Substitutions in a nanobody directed at a thioredoxin-like fold protein

The target was a thioredoxin-like fold domain-containing protein from a Dehalococcoidia bacterium.

Target sequence: MAQRELYLYVVDGCETCQRARARLESCKTIAARGTLVVRSLSEPSTKRPAALVGVPSVMLEGEIIAMGTPDCCAVGALLAAMDRE

Starting nanobody, numbered sequentially along the chain: QVQLVESGGGSVQAGGSLRLSCVASGDTSSIYEMGWFRQAPGKEREGVAALIVSGGSTYYADSVKGRFTVSLDNAKNTVYLQMNSLKPEDTALYYCAALVFRPRASSGRDFRRYWGQGTQVTVSA

All structures and binding outcomes were computed predictions, and none was measured experimentally.

Versus the starting design, the Y32W, R109G, F111L variant was predicted to be the weaker binder. Binder Tyr32 (CDR1) and Phe111 (CDR3) had both rested against target Ile65 and Leu78, with Tyr32 also hydrogen-bonding to the Ile65 backbone, while binder Arg109 had contacted target Ala81. The variant could not be placed reliably, but reshaping both aromatic residues may have spoiled their fit to this hydrophobic patch.

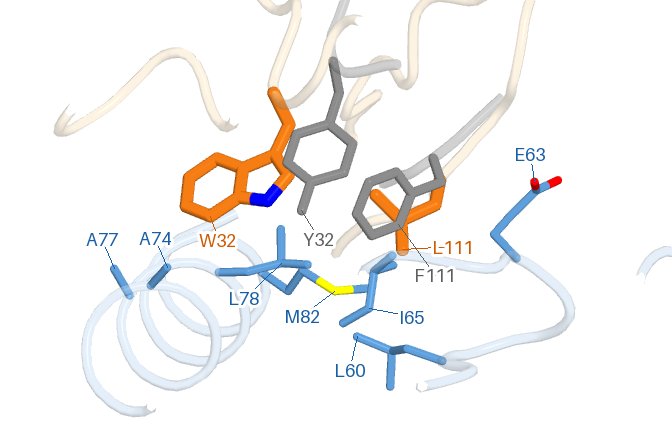
F111L and Y32W near target Ile65 and Leu78, with old side chains in gray, new ones in orange and target residues in blue. These views use one predicted model apiece and draw its polar contacts as dashes; the text counts only contacts that most of the models share.

Y32A with Y59F was expected to lower affinity sharply, and no dependable complex emerged. Alanine removed the ring at binder position 32, while phenylalanine removed the hydroxyl from CDR2 Tyr59, which had hydrogen-bonded to the backbone of target Met67. Their effects could not be separated.

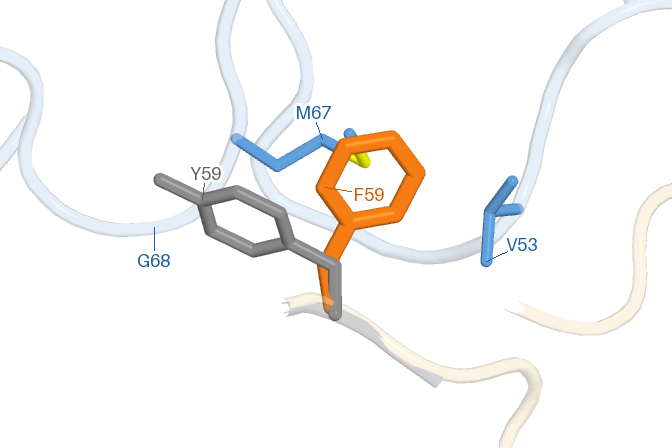
Y59F near target Val53, Met67 and Gly68, with the variant laid onto the earlier pose.

L99V was evaluated next, and the prediction was strongly unfavorable. Binder Leu99, in CDR3, had lain against target Glu63. Valine is shorter but still hydrophobic, and that contact alone did not explain why the binding mode became uncertain.

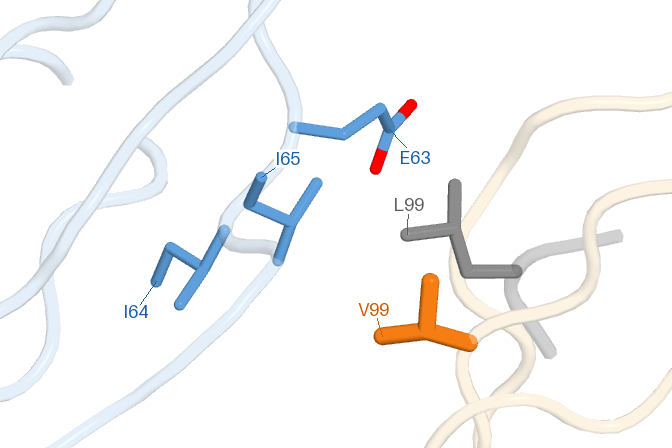
L99V beside target Glu63, Ile64 and Ile65.

L99P with R109S, placed in the starting design, appeared highly unfavorable to predicted binding and gave no trustworthy pose. Proline lacks an amide hydrogen and restricts the backbone, so it may have distorted the base of CDR3 near target Glu63. Serine also shortened a residue that had touched target Ala81.

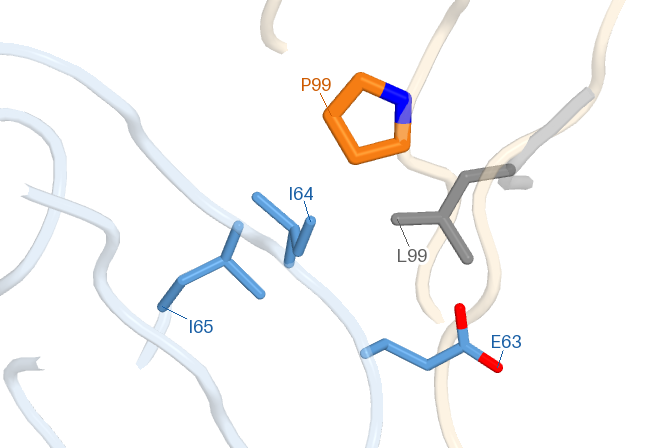
L99P beside target Glu63, Ile64 and Ile65.

Versus the starting design, the G108Q variant was predicted to bind about equally well and was not kept. Binder Gly108 had formed a backbone hydrogen bond with target Arg84, whereas the glutamine only grazed target Glu61. Within CDR3, Arg109 left target Ala81, Pro103 reached it, and Asp110 made a backbone hydrogen bond to Glu61 despite their like charges. These exchanges may have balanced out.

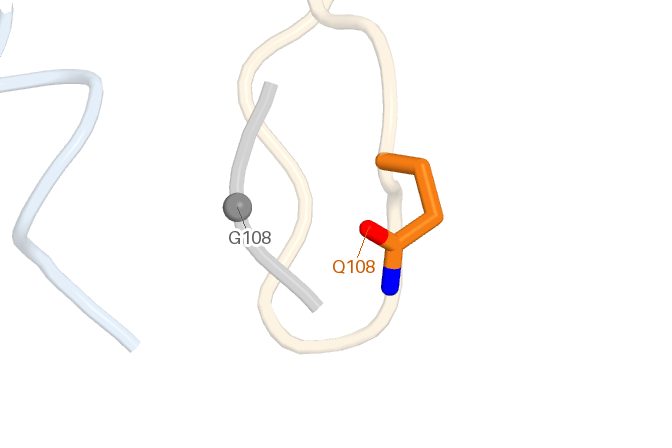
G108Q, with the old binder laid onto the new pose and no target residue close enough to draw.

Y59M with D110R was expected to raise affinity, and this variant became the best design so far. Binder Met59 gave up the tyrosine's hydrogen bond but spread over target Val53, Gly54 and Met67, a largely nonpolar surface suited to a flexible hydrophobic chain. Binder Asp110 had made no stable contact, whereas Arg110 formed a salt bridge with target Glu61 and leaned on Met82, although it lay near the positive target Arg4. Binder Pro103 also settled against target Ala81 and Met82. Neither substitution could be credited alone.

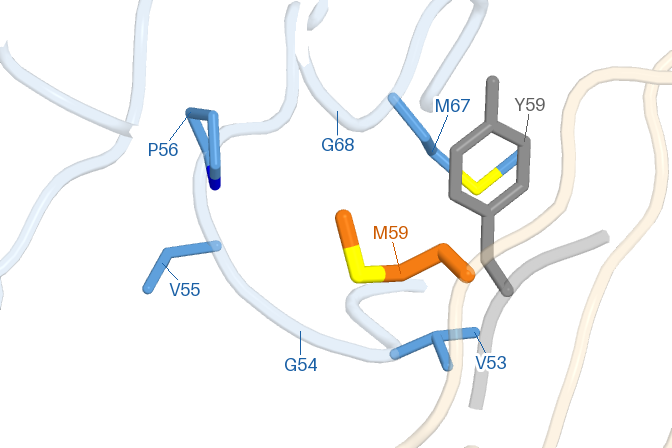
Y59M among target Val53, Gly54, Pro56 and Met67.

F101L, R104W and R110M were evaluated on this new background, and the computed effect was strongly unfavorable, with no reliable placement. Binder Phe101 had covered Leu78 and Met82 on the target's helix, and Arg110 had paired with target Glu61. Losing the ring and the charge may have outweighed any relief from removing binder Arg104 from beside the like-charged target Arg84.

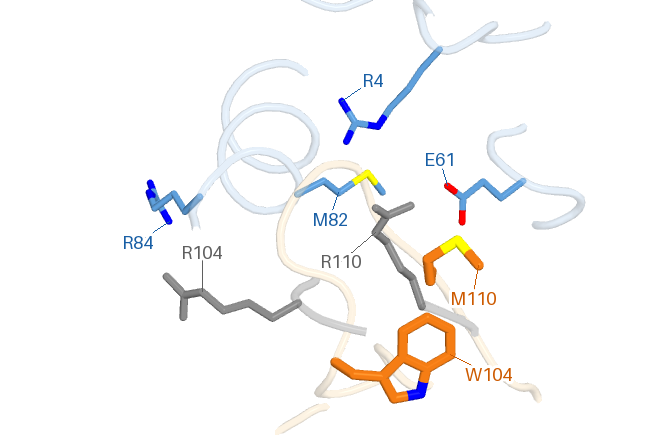
R110M and R104W near target Arg4, Glu61, Met82 and Arg84, with the variant laid onto the earlier pose.

L51Q, F111K and R113M, placed in the best design so far, appeared very unfavorable to predicted binding, and the nanobody docked differently. Binder Phe111 had lain across target Leu60, Glu61, Glu63 and Ile65, but lysine only hydrogen-bonded to the Ile65 backbone. Binder Arg113 had formed a salt bridge with Glu63, whereas methionine lay on target Val53 and Met67. Binder position 51 made no lasting contact in either form. The ring and the salt bridge may have been holding the earlier orientation.

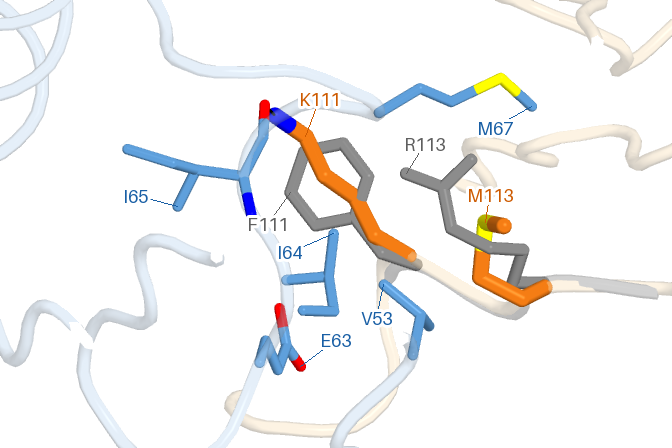
F111K and R113M near target Val53, Glu63, Ile65 and Met67, with the old binder laid onto the new pose.

Versus the best design so far, the M59E, L99A, S107D variant was predicted to bind far more weakly. Binder Glu59 hydrogen-bonded to the backbone of target Gly68 but left Val53, Ala99 scarcely reached target Glu63, and Asp107 lost the serine's marginal contact with target Glu61. Binder Tyr32, although unchanged, lost its hold on target Ile65 and Leu78, which may have accounted for much of the decline.

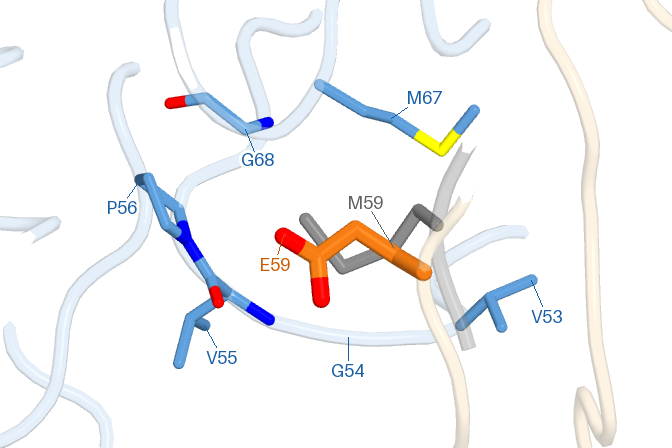
M59E among target Val53, Gly54, Met67 and Gly68.

F111I alone was expected to lower affinity greatly. In the binder, isoleucine still touched target Leu60 and Glu63 and reached Met82, but it lacked the phenylalanine's contacts with Glu61 and Ile65. Hydrophobicity was apparently insufficient, and the site seemed to need the breadth of a flat ring.

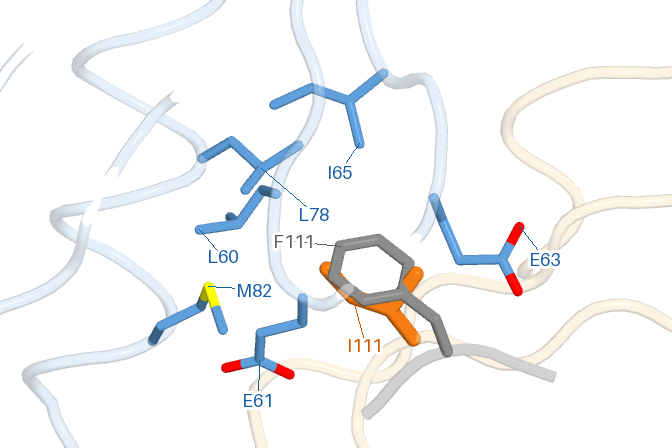
F111I among target Leu60, Glu61, Glu63, Ile65 and Met82.

R110K was evaluated for its effect on binding, and the prediction was neutral, so arginine was retained. Binder Lys110 lacked the salt bridge to target Glu61 but made a backbone hydrogen bond to it and lay against both Glu61 and Met82. The salt bridge therefore seemed replaceable.

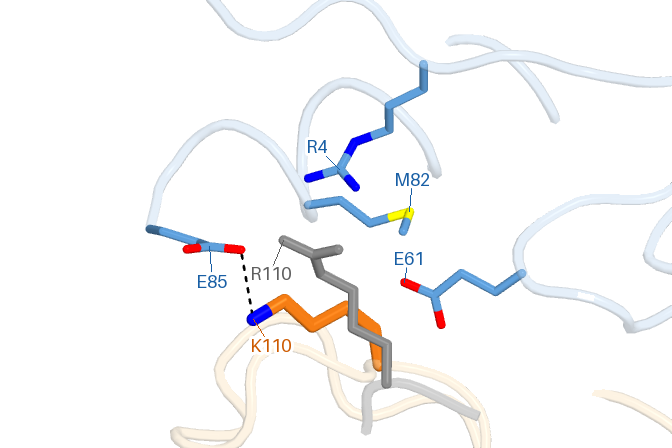
R110K near target Arg4, Glu61, Met82 and Glu85.

L99Y, S107P and F111L together appeared highly unfavorable to predicted binding and left the pose unresolved. In the binder, tyrosine added bulk where Leu99 had met target Glu63, proline stiffened CDR3, and leucine replaced the ring spanning target Leu60 and Ile65. The result was consistent with F111I, although no single cause was isolated.

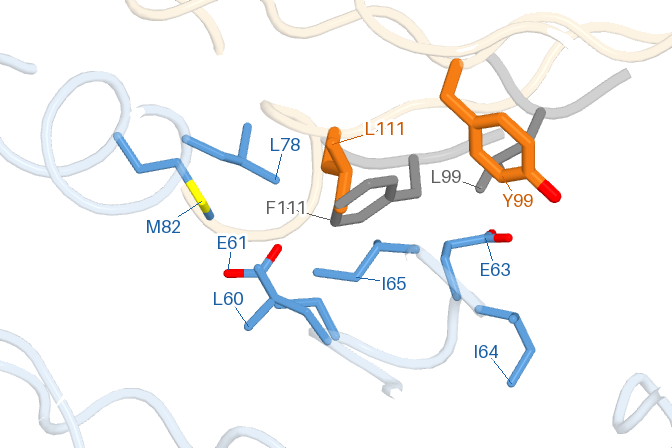
F111L and L99Y near target Leu60, Glu63 and Ile65.

Versus the best design so far, the S29F, E33N, S107R variant was predicted to be the stronger binder and was carried forward. Binder Glu33 had rested on target Met67, whereas Asn33 hydrogen-bonded to the backbone of target Ile64. A short neutral amide can donate a hydrogen bond as well as accept one, which suits exposed strand backbone. Binder Ala50 and Ile52 gained contacts with target Val53 and Ala66, respectively, while Arg110 lost its salt bridge. Phe29 and Arg107 made no persistent target contact, so Asn33 was the most plausible contributor, though it was not tested alone.

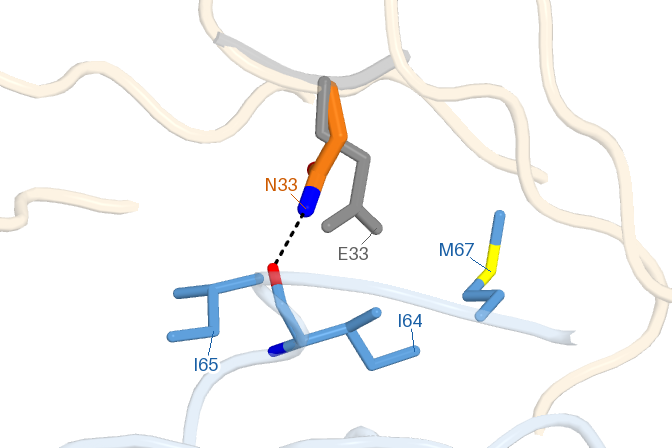
E33N beside target Ile64, Ile65 and Met67.

Y32A, N33S and R113F were expected to lower affinity severely, and no credible complex was obtained. They replaced the binder side chains that had hydrogen-bonded to the backbone of target Ile65 and Ile64 and paired with Glu63. The polar attachment to this strand was probably weakened throughout.

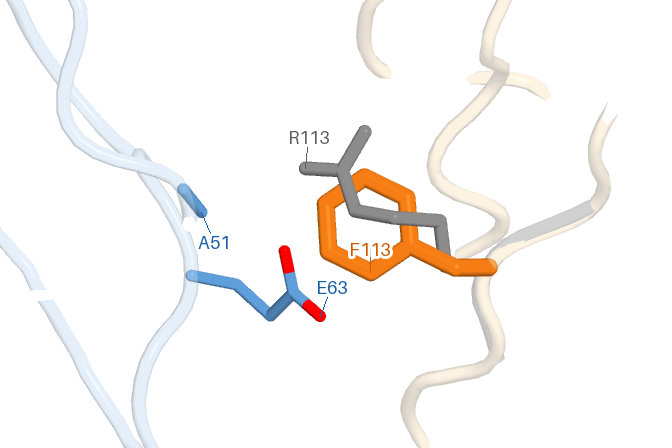
R113F near target Ala51 and Glu63, with the variant laid onto the earlier pose.

Y32Q, N33I and S57D were evaluated together, and the prediction was strongly unfavorable. Binder Gln32 kept none of the tyrosine's contacts with target Ile65 and Leu78. Binder Ile33 touched target Ile64, but its side chain could not hydrogen-bond, and binder Asp57, like the serine before it, only brushed target Met67. The loss of the CDR1 hydrogen bonds and ring was the likeliest cause.

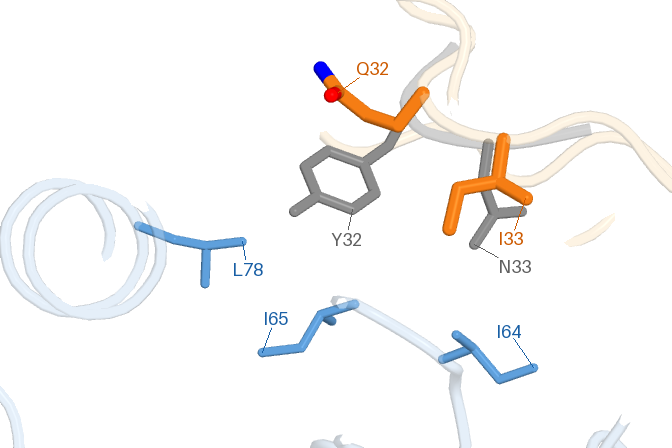
Y32Q and N33I beside target Ile64, Ile65 and Leu78.

Y32P, N33H and F111D, placed in the best design so far, appeared very unfavorable to predicted binding, and the variant could not be positioned with confidence. Both binder rings around target Ile65 were gone, as was the asparagine at Ile64. Aspartate also put a negative charge where Phe111 had met target Glu61 and Glu63, which would probably repel it.

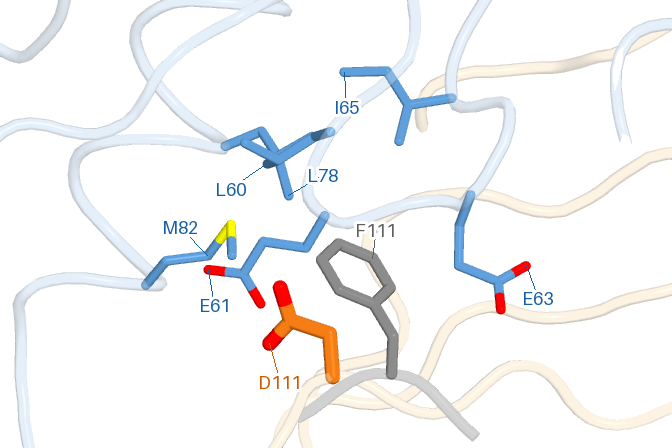
F111D among target Leu60, Glu61, Glu63 and Ile65.

Versus the best design so far, the L99V variant was predicted to be the stronger binder and was kept. Like leucine, binder Val99 lay against target Glu63. The gains arose further along CDR3, where Arg109 hydrogen-bonded to the backbone of target Glu61 and rested against it, and Arg110 used its own backbone to bond to the same residue. The same substitution had been strongly unfavorable in the starting design, so the smaller side chain may have helped the loop settle only in the presence of the intervening changes.

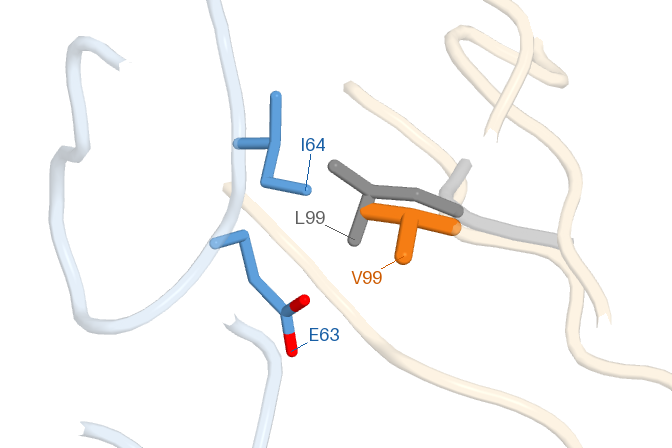
L99V beside target Glu63 and Ile64.

This variant was the best overall, carrying S29F, E33N, Y59M, L99V, S107R and D110R. It had a confidently modelled interface and was predicted to bind far better than the starting design.

Final sequence: QVQLVESGGGSVQAGGSLRLSCVASGDTFSIYNMGWFRQAPGKEREGVAALIVSGGSTMYADSVKGRFTVSLDNAKNTVYLQMNSLKPEDTALYYCAAVVFRPRASRGRRFRRYWGQGTQVTVSA

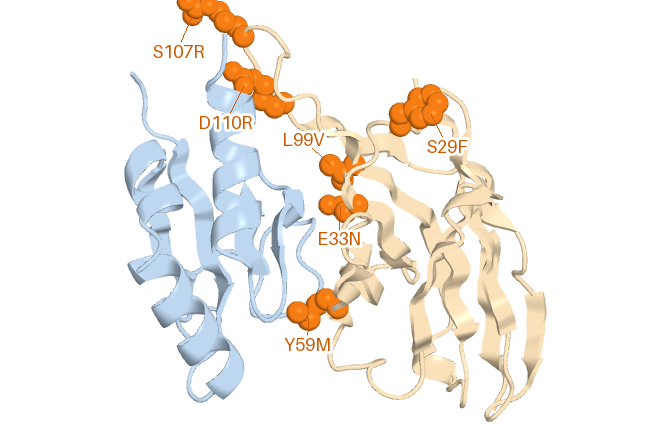
The final complex, with the target in pale blue, the binder in pale orange and side chains that differ from the start as orange spheres.

Overall, the predictions favored a binder that combined hydrogen bonds to the backbone of target Ile64 and Ile65 with hydrophobic cover on either side. Binder Asn33 and Tyr32 supplied those bonds. Aromatic rings at binder positions 32, 101 and 111 covered target Leu60, Ile65, Leu78 and Met82, while a flexible, nonpolar Met59 lay across target Val53 to Pro56 and Met67. At the acidic target Glu61 and Glu63, the favored design had Arg113 for a salt bridge and long basic residues at 109 and 110, with lysine serving as well as arginine at 110.

The predictions argued against replacing Tyr32 or Phe111, since every variant that did so fared worse, although only F111I was tested alone. Removal of Phe101 or Arg113 and acidic residues at 59 or 111 were also disfavored, always alongside other substitutions. Position 99 suited a medium-sized aliphatic side chain, and the choice between leucine and valine depended on the rest of the binder.